Engineer: A loop phenylalanine stands out on this target, a DUF1036 domain-containing protein from the Terrabacteria group.

The target sequence is: MGLHFRNRTNVGLQIVYAYSAPNCEGSNKWSKKGWYKVAPGNTVQVWSGWANGRKFFYYAEDTSGLGRTWSGEFVTPIPSRAFEWCWDTGSTDSRNLGLKKLQVPNQFPPILDYTINLQ

The starting 68-residue minibinder is: MSEKKRQVLQQLLQYFLQFLRAFAAAQANANANAAGDAEPPSDEDFKKMLKEFLKQMREYYKRKMRQL

Modelled complex:
Amino acid sequence: MGLHFRNRTNVGLQIVYAYSAPNCEGSNKWSKKGWYKVAPGNTVQVWSGWANGRKFFYYAEDTSGLGRTWSGEFVTPIPSRAFEWCWDTGSTDSRNLGLKKLQVPNQFPPILDYTINLQ
Amino acid sequence: MSEKKRQVLQQLLQYFLQFLRAFAAAQANANANAAGDAEPPSDEDFKKMLKEFLKQMREYYKRKMRQL
């Protein structure tokens, strides 16, 4: 059930994702959460909810922060520590990282487990 | 007709069983993983997911009956 990331590389990765959060303040009703570390070949479940037809955002990088990244156009401040913030929340020590939009197809039978392959 | 209706209902039963298995796996996986995976789904989460599944299953059934 939910959203999964599989590390298909030979290096450790760390992941941030964002999900719809109606209780968040401001015009952006999104929450962002990280960091999820995933060893080579492993899969992590970051979210256990109803994935079918749902939108997410994500960012991933090598655990050193100096290697490969998976990024997109939706910029938000992200701290280097574990966090769960509303989208507009930031700090003086945050990096501005671009998250990639992710749309789970809306179908029946529903997609119960949606896996993003990072390769 | 009656056979096609029965086939659709059997298919829906299999999809419902898949839903229950996926939910149970999410609970079991969270319990087996101490490494900061997602929280296990709650009873309230199950009720919400079940409601959404039944809504989509009803819409699917209506579409299939119209095609017959």
């Amino acid at each position: 059930m939910g959203l999964h990331f599989r590390n298909r590389t030979n290096v450790g990765l760390q992941i941030v994702y964002a999900y719809s959060a109606p209780n968040c303040e401001g015009s952006n009703k999104w929450s962002k959460k990280g960091w999820y570390k995933v060893a080579p070949g492993n899969t992590v479940q970051v979210w256990s909810g109803w994935a079918n037809g749902r939108k997410f955002f994500y960012y991933a990088e090598d655990t050193s922060g100096l290697g490969r990244t998976w990024s997109g156009e939706f910029v938000t401040p992200i701290p280097s520590r574990a966090f769960e913030w509303c989208w507009d929340t930031g700090s003086t020590d945050s990096r501005n990282l671009g998250l990639k939009k992710l749309q789970v197809p809306n179908q029946f039978p529903p997609i119960l487990d949606y896996t993003i392959n990072l390769q | 007709m009656s056979e096609k209706k029965r086939q659709v209902l059997q298919q829906l039963l299999q999809y419902f069983l898949q839903f229950l298995r996926a939910f149970a796996a999410a609970q079991a996986n969270a319990n087996a993983n101490a490494a900061g995976d997602a929280e296990p789904p709650s009873d309230e989460d199950f009720k919400k997911m079940l409601k959404e599944f039944l809504k989509q299953m009803r819409e699917y059934y209506k579409r299939k009956m119209r095609q017959l």

How do they meet?

Analyst: That residue, target Phe108, lies against both binder helices. The binder also covers target Met1 and Trp50, and its connecting loop runs along the target strand from Gln45 to Trp47. All structures and binding effects here are computed, not measured. Each candidate is compared with the template, the best design so far.

Engineer: What does A22I+P41A+F53D do, across both helices and the loop?

Analyst: It is predicted to bind far worse. Binder Phe53 normally rests against target Trp50, Phe108 and Pro110, where burying aspartate's charge would probably be costly. No reliable pose emerges, and the other mutations may contribute.

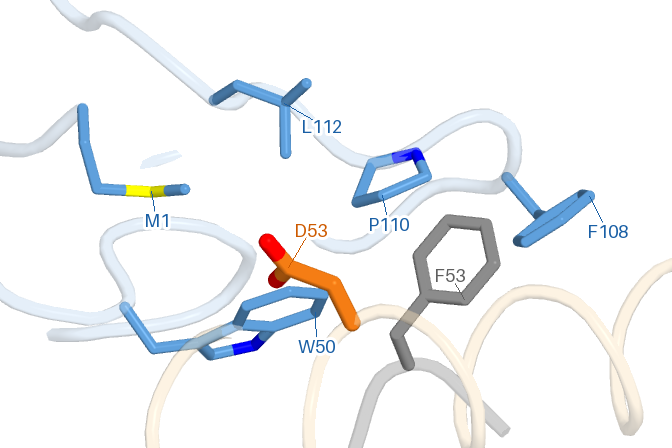
F53D is overlaid on the earlier pose near target Trp50, Phe108 and Pro110, with the old side chain gray, the new one orange and target residues blue. Only one of the repeated predictions is pictured each time, with dashes for its possible hydrogen bonds; the text counts only contacts that most of the models share.

Engineer: And M49W+Y60W, in the second helix?

Analyst: The pair is predicted to improve binding and becomes the template. Binder Trp49 keeps methionine's contacts with target Met1, Gly49 and Trp50, while binder Trp60 stays on target Phe108. Binder Phe23 now reaches target Met1 too. The broader rings may cover these nonpolar surfaces better, though neither mutation is tested alone.

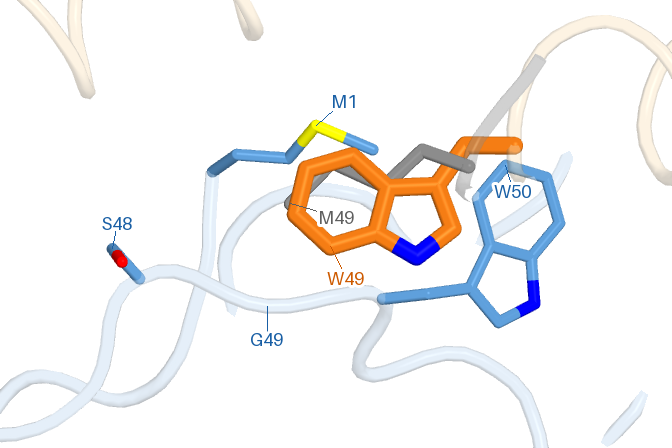
M49W is shown beside target Met1, Gly49 and Trp50.

Engineer: How does Y15V+F19L+E52G fare, in the helices?

Analyst: It is far inferior by the score, with no dependable placement. In the template, Tyr15 lies on target Phe108 and Pro109, while binder Phe19 and Glu52 both meet target Trp50. Smaller side chains could leave gaps, and glycine may loosen the helix.

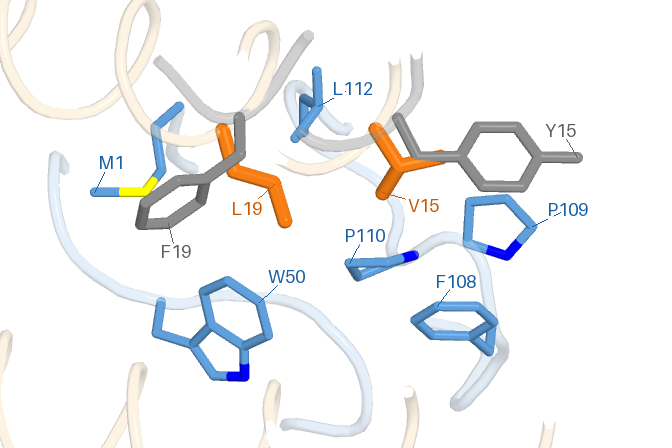
F19L and Y15V appear with target Trp50, Phe108 and Pro109.

Engineer: What about L12R+W49N+Q56E, also helical?

Analyst: It is predicted to be severely damaging. Binder Leu12 and Trp49 ordinarily cover target Phe108 and Trp50 respectively, and binder Gln56 hydrogen-bonds to target Asn52. Added polarity and charge probably suit this greasy surface poorly, but the new geometry is uncertain.

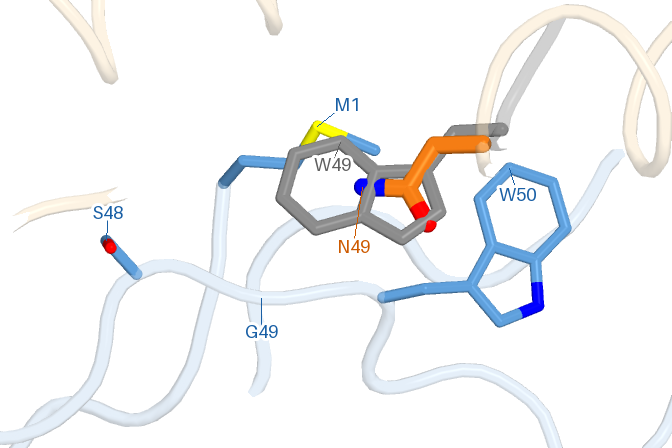
W49N is overlaid on the earlier pose near target Met1 and Trp50.

Engineer: And A22S+N29R, in the first helix?

Analyst: This is predicted to stabilize the complex, and both mutations carry forward. Binder Ser22 retains alanine's contacts and adds hydrogen bonds to target Asp113 and the backbone of target Met1. Binder Arg29 keeps asparagine's hydrogen bond to target Gln45, bonds to that same backbone, and forms a salt bridge with Asp113. A small hydroxyl and a long cation appear to complement this polar patch.

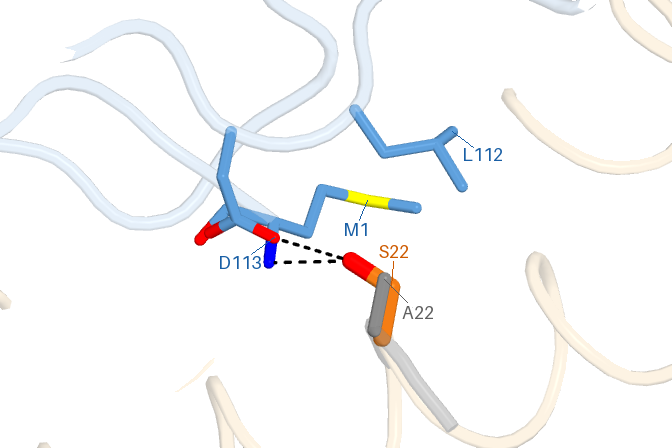
A22S is shown with target Met1, Leu112 and Asp113.

Engineer: What follows from P40V+F53N+M57H, in the loop and second helix?

Analyst: Predicted binding is far worse, and the pose is unresolved. Binder Pro40 only grazes the target, whereas binder Phe53 and Met57 both press on target Phe108. Making those two more polar is the likelier cause.

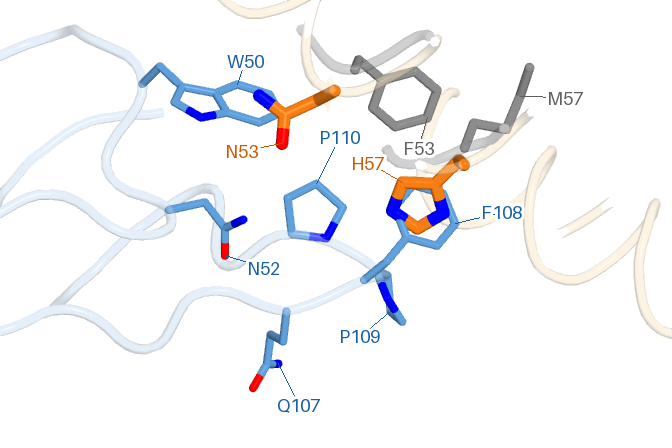
F53N and M57H are overlaid on the earlier pose near target Trp50 and Phe108.

Engineer: How about F19W+R29K+F53D, across the helices?

Analyst: It is predicted to impair binding greatly, leaving no trustworthy pose. Aspartate again replaces binder Phe53. Tryptophan might also crowd the spot where binder Phe19 meets target Met1 and Trp50, and lysine keeps arginine's charge with less scope for hydrogen bonding. These effects cannot be separated.

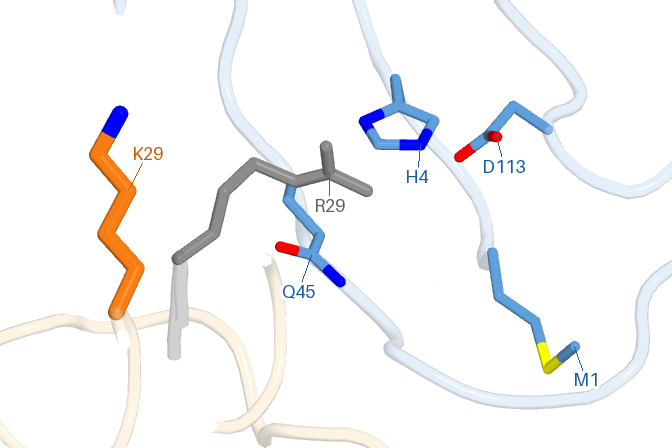
R29K is overlaid on the earlier pose near target Met1, Gln45 and Asp113.

Engineer: And R29N+W49E, one in each helix?

Analyst: That candidate is inferior by the score. Binder Asn29 loses the salt bridge and only brushes target Gln45. Binder Glu49 hydrogen-bonds to the backbone of target Trp50 but leaves target Met1. That bond, and a backbone bond regained by binder Ala38, apparently fail to compensate.

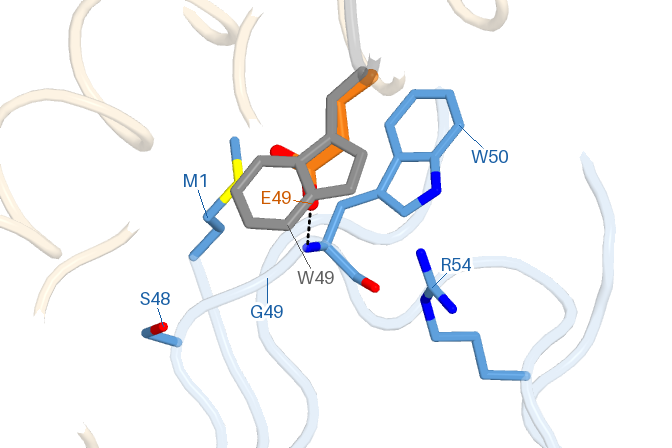
W49E appears beside target Met1, Gly49 and Trp50.

Engineer: What of G36L+A38K+W60N, mostly in the loop?

Analyst: It is predicted to destabilize the complex sharply. Binder Leu36 reaches target Tyr36, but binder Lys38 abandons alanine's seat on target Gln45, Val46 and Trp47, perhaps for lack of room. Binder Asn60 still touches target Phe108, yet binder Phe53 no longer does, and binder Glu39 loses its hydrogen bond to target Ser48.

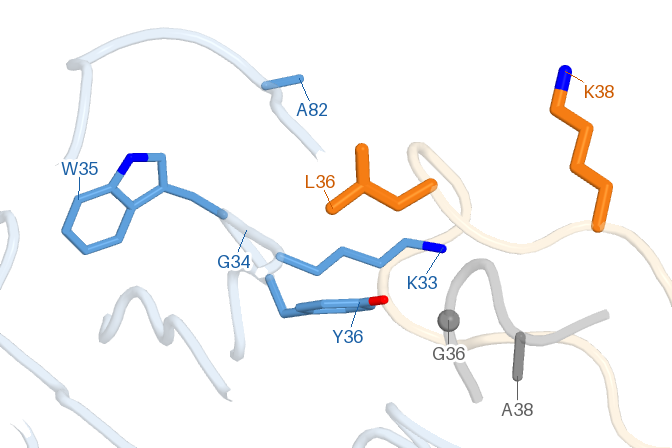
A38K and G36L appear near target Lys33 and Tyr36, with the old binder overlaid on the new pose.

Engineer: And S22L+D37L, in the first helix and loop?

Analyst: This pair is predicted to bind much worse. Binder Leu22 still meets target Leu112 but loses serine's hydrogen bonds, suggesting that bulk is no substitute for them. In the binder's loop, Leu37 leaves target Tyr36 and Ala38 slips off target Val46.

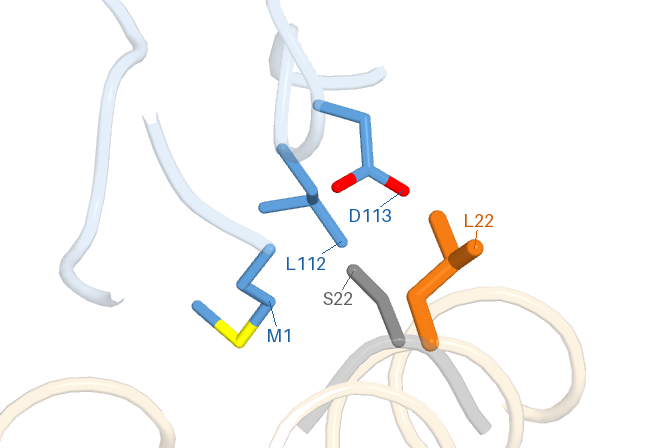
S22L is shown near target Met1, Leu112 and Asp113.

Engineer: How does R29Q+E52F+F53V do, in the helices?

Analyst: By the score it is greatly inferior, with no credible pose. Glutamine cannot form arginine's salt bridge, and valine is smaller than binder Phe53 and less suited to a helix. A ring at binder position 52, previously against target Trp50, does not rescue the combination.

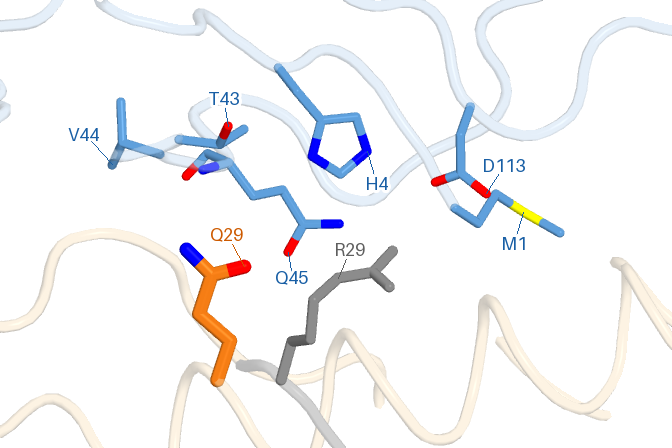
R29Q appears with target Met1, Gln45 and Asp113.

Engineer: And S22A+W49M+Q56S, again helical?

Analyst: It is predicted to impair binding. Binder Ala22 loses the bonds to target Met1 and Asp113, and binder Ser56 loses the one to target Asn52. Binder Met49 keeps tryptophan's partners, so the contacts reveal no cost there.

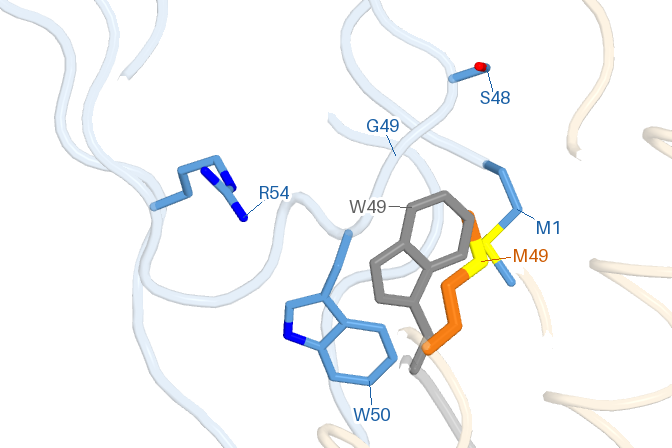
W49M is shown beside target Met1, Gly49 and Trp50.

Engineer: What about R29T+E52F+W60N, across both helices?

Analyst: The set is predicted to be highly damaging. Threonine lacks arginine's reach and charge toward target Asp113, and asparagine offers target Phe108 less surface than tryptophan. Without a reliable pose, both explanations remain inferences.

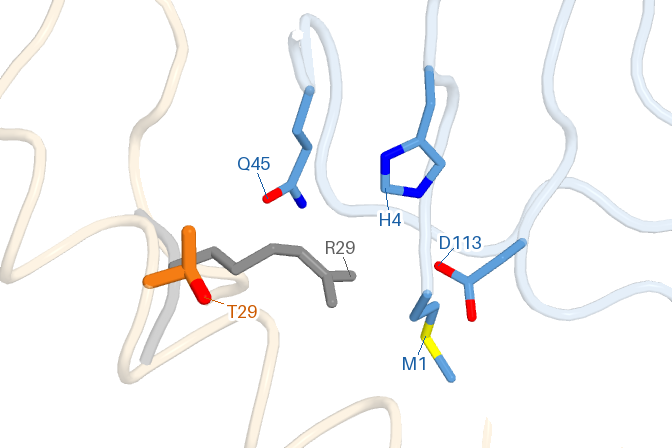
R29T is overlaid on the earlier pose near target Gln45 and Asp113.

Engineer: And Y15D+P41E+Q56M, spanning helices and loop?

Analyst: It is predicted to bind far worse. Binder Glu41 gains a hydrogen bond to target Ser48, and binder Met56 reaches target Trp50. However, binder Asp15 loses target Phe108, keeping only Pro109. Swapping a ring for a charge there plausibly outweighs the gains.

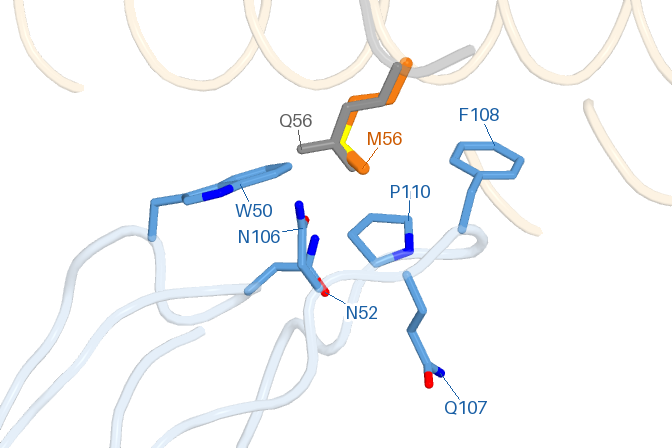
Q56M appears with target Trp50, Asn52 and Phe108.

Engineer: How about Q18N+D37L+Q56M, similarly spread?

Analyst: It is superior by the score and becomes the template. Binder Met56 trades glutamine's hydrogen bond to target Asn52 for contact with target Trp50, while staying on Phe108. Binder Leu37 lies on target Tyr36 as aspartate does, and binder position 18 still just skims target Leu112. Nonpolar side chains may suit these rings better, but no mutation is isolated, and D37L and Q56M each also occur in a far inferior candidate.

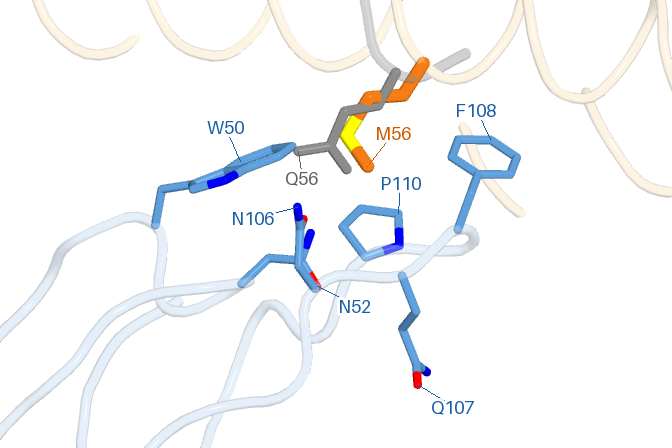
Q56M is shown near target Trp50, Asn52 and Phe108.

Engineer: And N18Y+W49E, one in each helix?

Analyst: The pair is predicted to destabilize the complex greatly. Binder Tyr18 gains a hydrogen bond to the backbone of target Pro110, but binder Glu49 again gives up target Met1. Binder Leu12 and Phe53 also lose target Phe108, and binder Ala38 loses target Trp47, suggesting a wider shift.

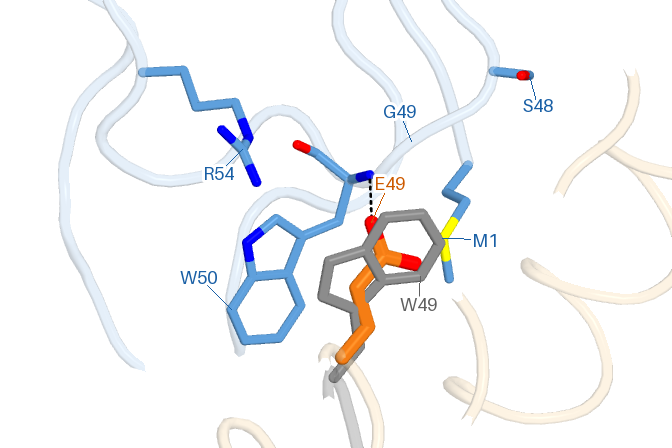
W49E is shown with target Met1, Gly49 and Trp50.

Engineer: Which design is best overall?

Analyst: The one carrying Q18N+A22S+N29R+D37L+M49W+Q56M+Y60W. It is predicted to bind far better than the start, with a confidently modelled interface.

Its sequence is: MSEKKRQVLQQLLQYFLNFLRSFAAAQARANANAAGLAEPPSDEDFKKWLKEFLKMMREWYKRKMRQL

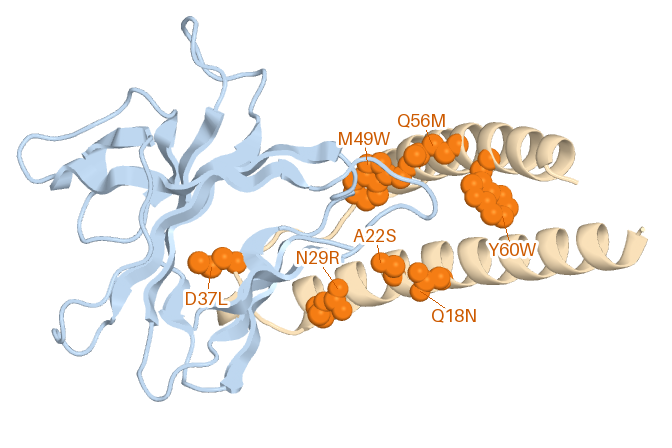
The final complex shows the target in pale blue and the binder in pale orange, with side chains that differ from the start as orange spheres.

Engineer: What does this target want from a binder?

Analyst: The predictions favor aromatic and nonpolar cover over target Phe108, Trp50 and Met1, supplied by binder Leu12, Tyr15, Phe19, Trp49, Phe53, Met56, Met57 and Trp60. Near target Asp113 they favor a small hydrogen-bond donor at binder position 22 and arginine at 29. In the binder's loop, compact Ala38 appears to suit the target strand.

They disfavor acidic or small polar replacements for the binder's rings at 15, 49, 53 and 60, bulk at 22 or 38, and loss of Arg29, although all this evidence comes from combined mutations. In these models, a new hydrogen bond does not make up for uncovering target Met1 or Phe108.